Biochemist: The target is a BLUF domain-containing protein from Pirellulales: MLKQVLYSSTANTDITMRDVLEIIRVSHNRNSKSGLTGGLLFLDGYFYQLLEGIPSDVDAAMQRIQRDWRHHDVHVRRQQRVTSPVFTDDWMALRSDAQIPTEVLQEYHYQPGMPAERYQADDLFAFLIACFENELHQQMVH

The starting minibinder is: MSESLEELTEEQARLLLKILSYLSSRDAFIVLNARENPGNREEARERLAEAARKYQEEHGADDAALEVVEKYFAQ

Predicted structure:
């Protein structure tokens, strides 16, 4: 059984894009060593991440994520046990605004932050999956 | 801390993020950790250059993406 966690967070206003890239680098290093998989979306100054793996490894990663100074308002939006990961071949699939189709933003009525008072956890999960559809479609077809 | 990242302007760093989105997780790992793994540097450069060319094809031809690759791997 694997643990799956979906969180959102807000990048601190005083960090640079170099800081964002460093977060991504650290995440790749951690996930490759721990057998974690997932996808990270950075959009409008917000992070959205699905993280998957052995429960103790996921919990340890979440503790480090909660303590990272480069973002705040880390909200665990969904967590559950699953039998298989969504991201089978990716330590950290990455999407930015360059690769998200406008129709996906419109279909899910995207609002920066996808705040919990307006979006159910399953809505955020479906939105994140839709943002990675090409990546996930390729994995399912092959 | 990577000196390659410190040399990028804010716009170049934003462009690097977009280029990295074209890579698999493995290739992105190799690129982002190339300084700490010098044996992988040539492979990292090739992967990032390929991603940069793909970005240029999809978003219009210019040299900005390949310039980011050169600057990121400058010594």
């Amino acid at each position: 059984m694997l643990k799956q966690v979906l969180y959102s967070s807000t990048a601190n206003t005083d960090i640079t894009m170099r800081d964002v890239l460093e977060i991504i680098r650290v995440s790749h290093n951690r996930n490759s060593k721990s057998g974690l998989t997932g996808g990270l979306l950075f959009l409008d100054g917000y992070f959205y991440q699905l993280l998957e793996g052995i429960p103790s490894d996921v919990d340890a990663a979440m503790q480090r994520i909660q303590r990272d100074w480069r973002h705040h308002d880390v909200h665990v939006r969904r967590q559950q046990r699953v039998t298989s990961p969504v991201f089978t071949d990716d330590w950290m699939a990455l999407r930015s605004d360059a690769q998200i189709p406008t129709e996906v933003l419109q279909e899910y009525h995207y609002q920066p932050g996808m705040p919990a008072e307006r979006y159910q956890a399953d809505d955020l999960f479906a939105f994140l999956i839709a943002c990675f559809e090409n990546e996930l479609h390729q994995q399912m077809v092959h | 801390m990577s000196e390659s990242l410190e040399e990028l302007t804010e716009e170049q760093a934003r462009l690097l993020l977009k280029i990295l989105s074209y890579l698999s997780s493995r290739d992105a790992f190799i690129v982002l950790n190339a300084r700490e793994n010098p044996g992988n540097r040539e492979e990292a450069r090739e992967r990032l250059a390929e991603a940069a060319r793909k970005y240029q094809e999809e978003h219009g031809a210019d040299d900005a993406a390949l310039e980011v690759v050169e600057k990121y791997f400058a010594q």

Every structure and outcome here is a computed prediction, with no binding measurements behind it.

What does p.Leu16Ser do to the binder?

Structural biologist: Leu16, in helix 2, rests against target Leu21. The design ranks worse than the start. Serine hardly reaches that leucine, so the likely cost is lost hydrophobic packing.

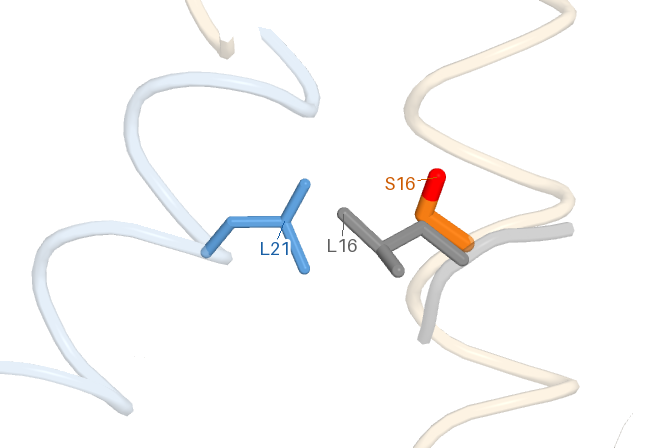
The binder mutation p.Leu16Ser beside target Leu21, with the old side chain gray, the new one orange and the target residue blue. Throughout, dashed lines are the polar contacts of just the one model drawn; only those that persist from model to model count as bonds in the text.

Biochemist: And p.Leu8Glu + p.Leu32Gly?

Structural biologist: Leu8, in a loop, hydrogen-bonds through its backbone to target Arg18, while Leu32 in helix 3 covers target Ile24 and Arg25. This ranks far worse, and the binder cannot be placed reliably. Glycine may remove packing and loosen the helix, though either mutation could be responsible.

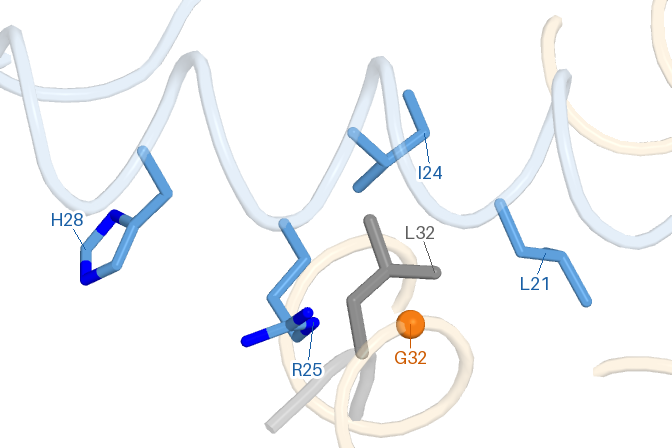
The p.Leu32Gly site with target Leu21, Ile24, Arg25 and His28.

Biochemist: What about p.Leu17Phe + p.Lys18Arg?

Structural biologist: In helix 2, Leu17 sits among target Met17, Leu21, Phe42, Leu94 and Ser96, and Lys18 meets target Ala98. The pair outperforms the start in silico and becomes the working design. Phe17 trades target Leu21 and Leu94 for Ile24, while binder Arg18 adds a salt bridge to target Asp97. A better-filled pocket, the charge pair or both could explain the gain.

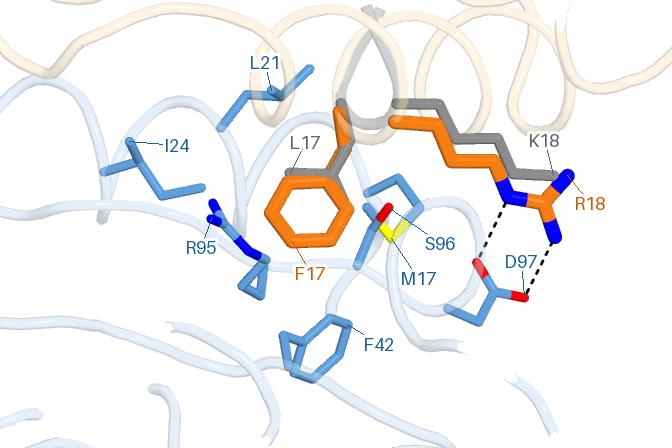
Mutations p.Leu17Phe + p.Lys18Arg among target Met17, Ile24, Phe42, Ser96 and Asp97.

Biochemist: How does p.Glu6Met + p.Glu10Ser compare with that?

Structural biologist: Glu6 in helix 1 only grazes target Arg18. Glu10 in helix 2 lies against target Thr16 and Met17, hydrogen-bonding to the latter's backbone. The design ranks far worse. Met6 has no stable contact, Ser10 loses the bond, and binder Ser25 loses a backbone bond to target Asp90. Serine is probably too short to replace Glu10.

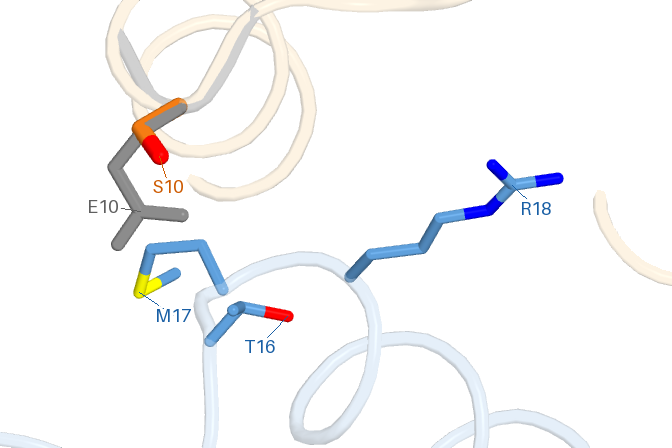
The p.Glu10Ser site with target Thr16, Met17 and Arg18.

Biochemist: And p.Glu10Thr + p.Ser25Lys?

Structural biologist: Glu10 holds that same backbone, while Ser25 in helix 3 hydrogen-bonds to target Asp90 and the backbone of Trp91, Met92 and Ala93. This underperforms badly in silico, with no trustworthy binding position. Lysine might seem to suit an aspartate, but it probably cannot fit where serine nestles. Losing Glu10 may also contribute.

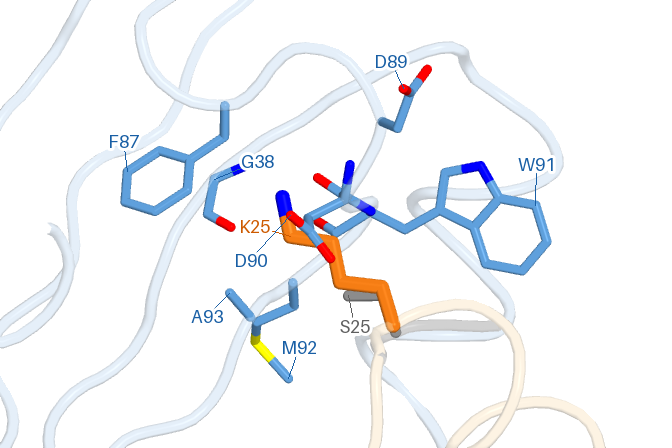
The p.Ser25Lys mutation overlaid on the working design's pose, near target Asp90, Trp91, Met92 and Ala93.

Biochemist: What happens with p.Arg14Leu + p.Ser21Ile?

Structural biologist: Both are in helix 2. Arg14 touches target Met17, and Ser21 meets target Leu94 and Arg95, with a backbone bond to Gln99. The design ranks worse. The packing persists, but that bond goes, as do some hydrogen bonds from binder Ser25 and His59. The branched isoleucine may nudge the surfaces apart.

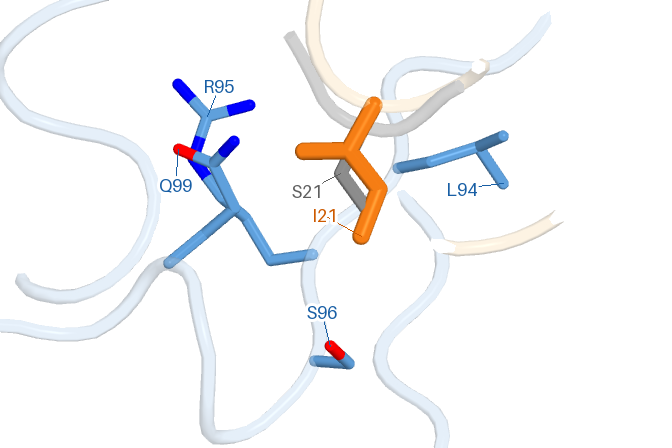
The p.Ser21Ile site with target Leu94, Arg95, Ser96 and Gln99.

Biochemist: And p.Thr9Asn?

Structural biologist: Thr9 is a loop residue that just brushes target Arg18. The ranking is essentially unchanged, so threonine stays. Asparagine makes equally little contact, suggesting that this side chain contributes little to the interface.

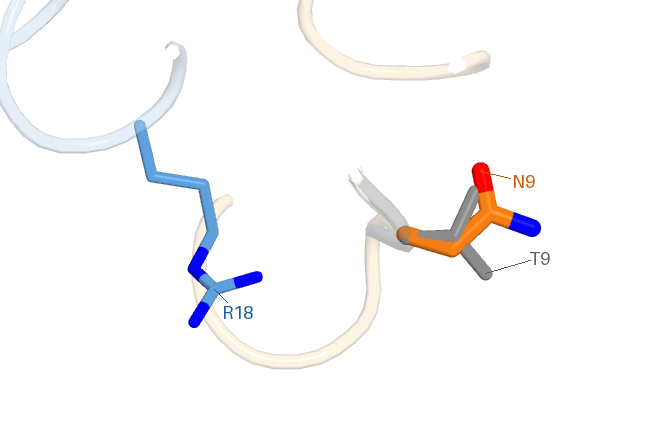
The p.Thr9Asn site beside target Arg18.

Biochemist: What of p.Leu8Trp + p.Phe17Asn?

Structural biologist: Leu8 supplies the backbone bond to target Arg18, and Phe17 lies among target Met17, Ile24, Phe42 and Ser96. This ranks far worse, and no dependable complex emerges. A small polar amide is probably a poor match for that largely hydrophobic pocket, although the tryptophan's effect cannot be separated.

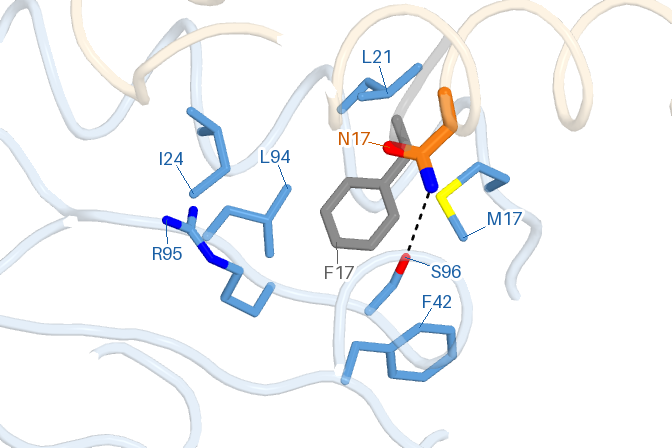
The p.Phe17Asn site among target Met17, Ile24, Phe42, Leu94 and Ser96.

Biochemist: How does p.Ala28Ile fare?

Structural biologist: Ala28, in helix 3, scarcely reaches target His28. The mutation ranks better and joins the working design. Ile28 presses against target His28 and Leu94, and binder Phe17 now touches Leu94 too. The larger hydrophobic side chain appears to fill space that alanine leaves empty.

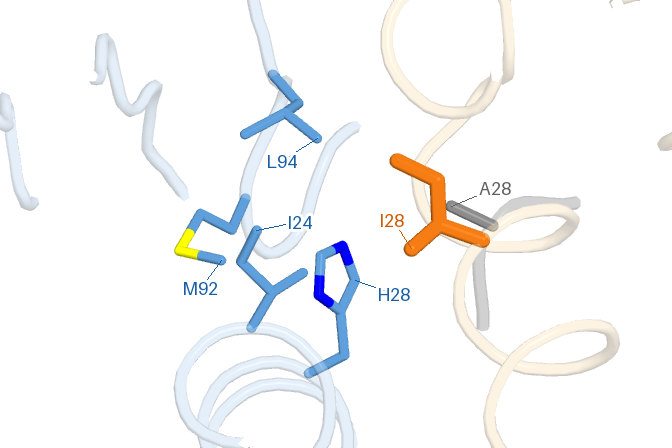
The p.Ala28Ile site with target Ile24, His28, Met92 and Leu94.

Biochemist: And p.Leu16Tyr + p.Asn33Glu?

Structural biologist: Leu16 covers target Leu21, and Asn33 in helix 3 hydrogen-bonds to target Arg25 and Asn29. The pair ranks far worse. Tyr16 still meets that leucine, but Glu33 makes no lasting contact despite the nearby arginine, and binder Phe29 loses target Asn29. Those losses may be the cause, or tyrosine's bulk may matter.

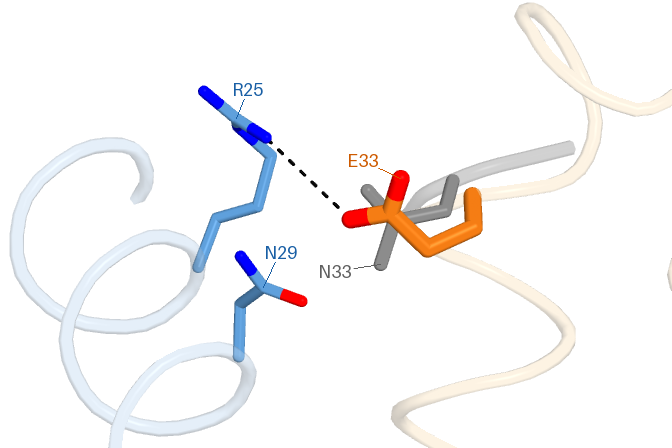
The p.Asn33Glu site with target Arg25 and Asn29.

Biochemist: What about p.Glu10Leu + p.Phe29His?

Structural biologist: Glu10 bonds to the target's Met17 backbone, and Phe29 in helix 3 lies against target His28, Asn29 and Trp91. In silico, this underperforms by a wide margin. His29 keeps those neighbours, whereas Leu10 retains only target Thr16. The missing hydrogen bond is a plausible cause, and the more polar histidine may also pack less favorably.

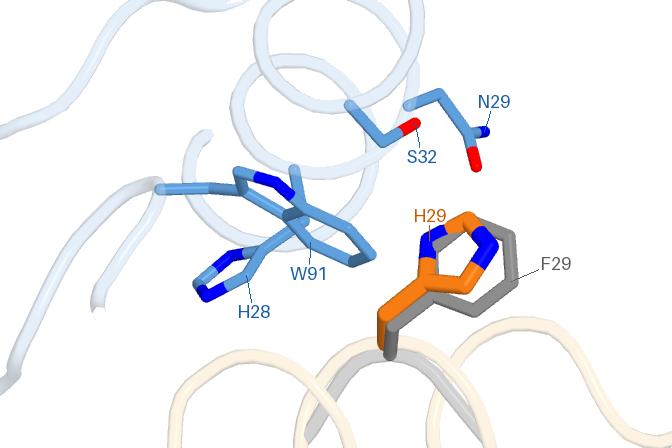
The p.Phe29His site with target His28, Asn29, Ser32 and Trp91.

Biochemist: And p.Thr9Trp + p.Asn33Trp?

Structural biologist: Thr9 skims target Arg18, while Asn33 bonds to target Arg25 and Asn29. The design ranks about level, and neither mutation is kept. Trp9 remains peripheral. Trp33 lies across both of asparagine's partners and bonds to the Arg25 backbone, so its new contacts may compensate for the old ones.

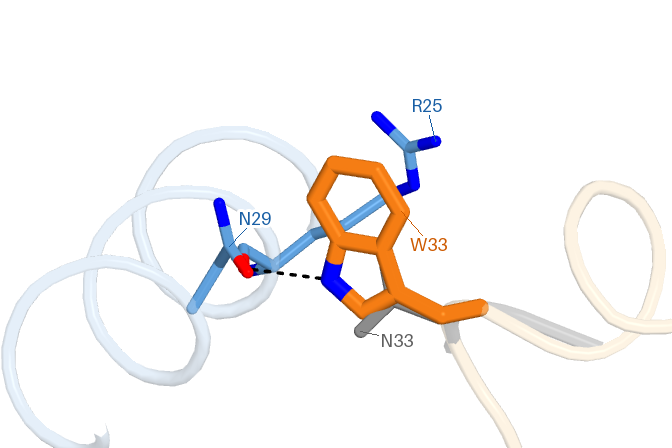
The p.Asn33Trp site with target Arg25 and Asn29.

Biochemist: What does p.Glu6Arg + p.Val31Ile do?

Structural biologist: Glu6 hardly meets target Arg18, and Val31 in helix 3 has no consistent target contact. This ranks better, and both mutations enter the working design. Neither new side chain gains a contact, though binder Met1 now settles against target Arg18 and Asp19. The effect may be indirect, since contacts at the mutated positions do not explain it.

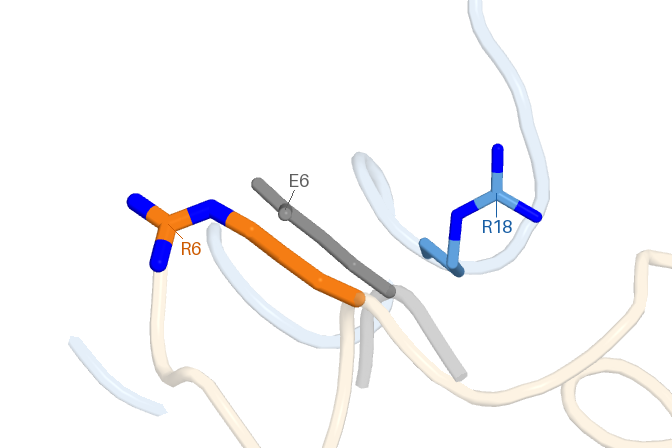
The p.Glu6Arg site beside target Arg18.

Biochemist: And p.Ala13Leu + p.Leu20Val?

Structural biologist: In helix 2, Ala13 fits against target Met17 and Arg18, and Leu20 lightly touches target Leu21 and Leu94. The pair underperforms in silico. Leu13 exchanges target Met17 for Leu21, and Val20 only grazes Leu94. Binder Met1 loses its new contacts, and Phe17 loses target Leu94. Extra bulk at position 13 may shift the helix.

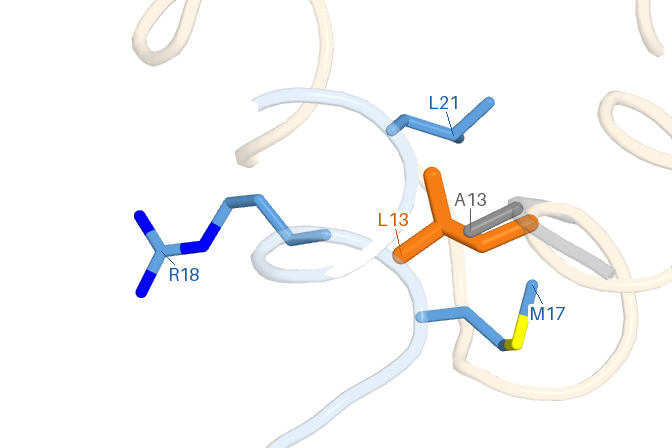
The p.Ala13Leu site with target Met17, Arg18 and Leu21.

Biochemist: What about p.Glu10Val alone?

Structural biologist: Glu10 contacts target Thr16 and Met17, including that backbone bond. The design ranks worse. Val10 touches only Thr16 and has no side-chain oxygen to accept a hydrogen bond. Target Met17 begins a helix, where an exposed backbone NH would be expected to favor a carboxylate.

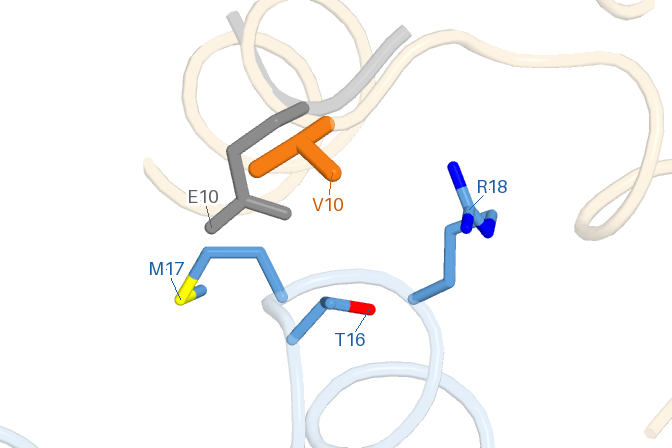
The p.Glu10Val site with target Thr16, Met17 and Arg18.

Biochemist: And p.Arg6Glu + p.Leu8Pro?

Structural biologist: Arg6 brushes target Arg18, to which the Leu8 backbone bonds. This ranks far worse. Pro8 keeps the bond and adds packing, but Glu6 has no persistent contact. Binder Met1 loses target Arg18 and Asp19, and binder Leu5 loses target Leu21. Proline's rigidity, the charge reversal or both may displace the binder's N-terminal segment.

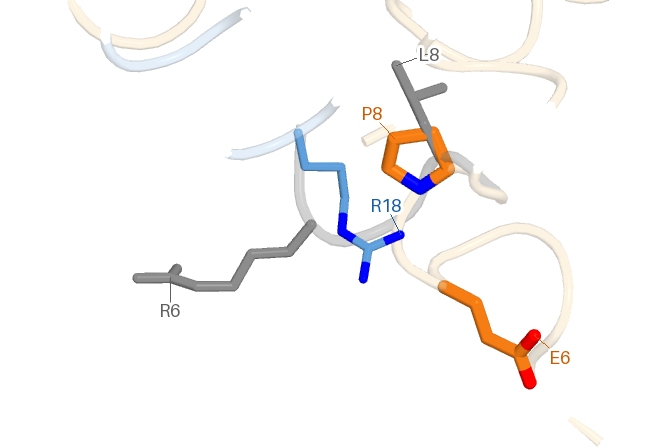
Mutations p.Arg6Glu + p.Leu8Pro beside target Arg18.

Biochemist: How does p.Thr9Gln + p.His59Met fare?

Structural biologist: Thr9 is just within reach of target Arg18. His59, in helix 4, rests on target Ala98 and bonds to its backbone. The ranking hardly moves, so the working design stands. Gln9 stays marginal, and Met59 keeps the packing without the bond, which suggests that bond is dispensable.

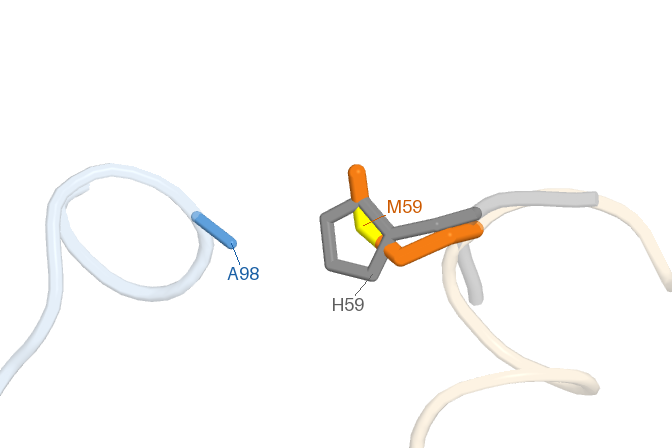
The p.His59Met site beside target Ala98.

Biochemist: And p.Ser24Thr + p.Ser25Thr?

Structural biologist: Ser24, in a loop, grazes target Asp90. Ser25 now bonds to target His28, Asp90 and the backbone of Trp91 and Met92. The design ranks worse. Thr24 makes no regular contact, and Thr25 keeps the bonds to Trp91 and Met92 but loses those to His28 and Asp90. Even an added methyl group may disturb this polar network.

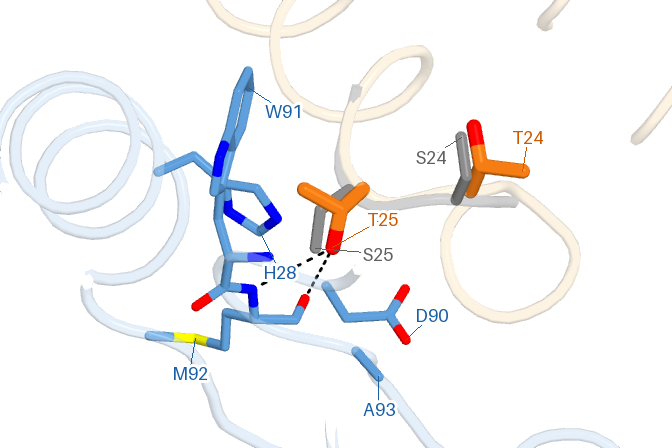
Mutations p.Ser24Thr + p.Ser25Thr with target His28, Asp90, Trp91, Met92 and Ala93.

Biochemist: What about p.Glu10Asp?

Structural biologist: Glu10 lies against target Thr16 and Met17 and bonds to the Met17 backbone. The two designs rank about equally, so glutamate stays. Asp10 loses Thr16 but preserves the bond and the Met17 packing. Set beside valine, this suggests that the carboxylate matters more than its exact reach.

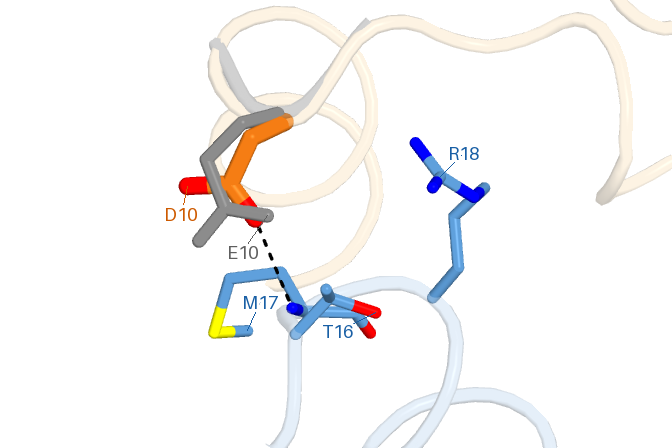
The p.Glu10Asp site with target Thr16, Met17 and Arg18.

Biochemist: Which design ranks best overall?

Structural biologist: The one carrying p.Glu6Arg + p.Leu17Phe + p.Lys18Arg + p.Ala28Ile + p.Val31Ile. It ranks far better than the start and has a confidently predicted interface. Its sequence is: MSESLRELTEEQARLLFRILSYLSSRDIFIILNARENPGNREEARERLAEAARKYQEEHGADDAALEVVEKYFAQ

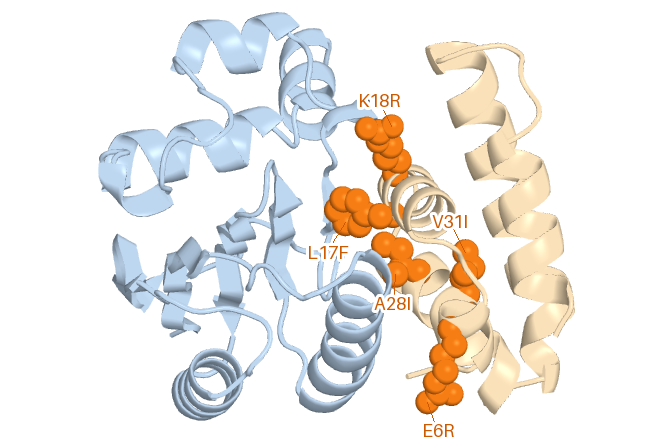
The whole final complex, with the target pale blue, the binder pale orange and side chains that differ from the start as orange spheres.

Biochemist: So what does this target want from a binder?

Structural biologist: The predictions favor a hydrophobic centre with polar anchors on either side. In the centre, binder Phe17 sits among target Met17, Ile24, Phe42 and Leu94. Binder Leu16 covers target Leu21, Ile28 meets target His28 and Leu94, and Leu32 lies on target Ile24 and Arg25. Single mutations support sizeable hydrophobic side chains at 16 and 28, while the evidence for 17 and 32 comes from pairs.

For anchors, they favor a carboxylate at binder position 10, facing the target's Met17 backbone, and a small serine at 25, against the target loop from Asp90 to Met92. Binder Arg18 may help by pairing with target Asp97, and position 33 appears to need a side chain that stays in touch with target Arg25. Position 9 is tolerant, and 59 accepts methionine.

They disfavor shrinking the central side chains or making them polar, and removing the acid at 10. Judging from paired mutations, they also argue for caution about adding bulk at 13, 21 or 25, or replacing Leu8 or Phe29.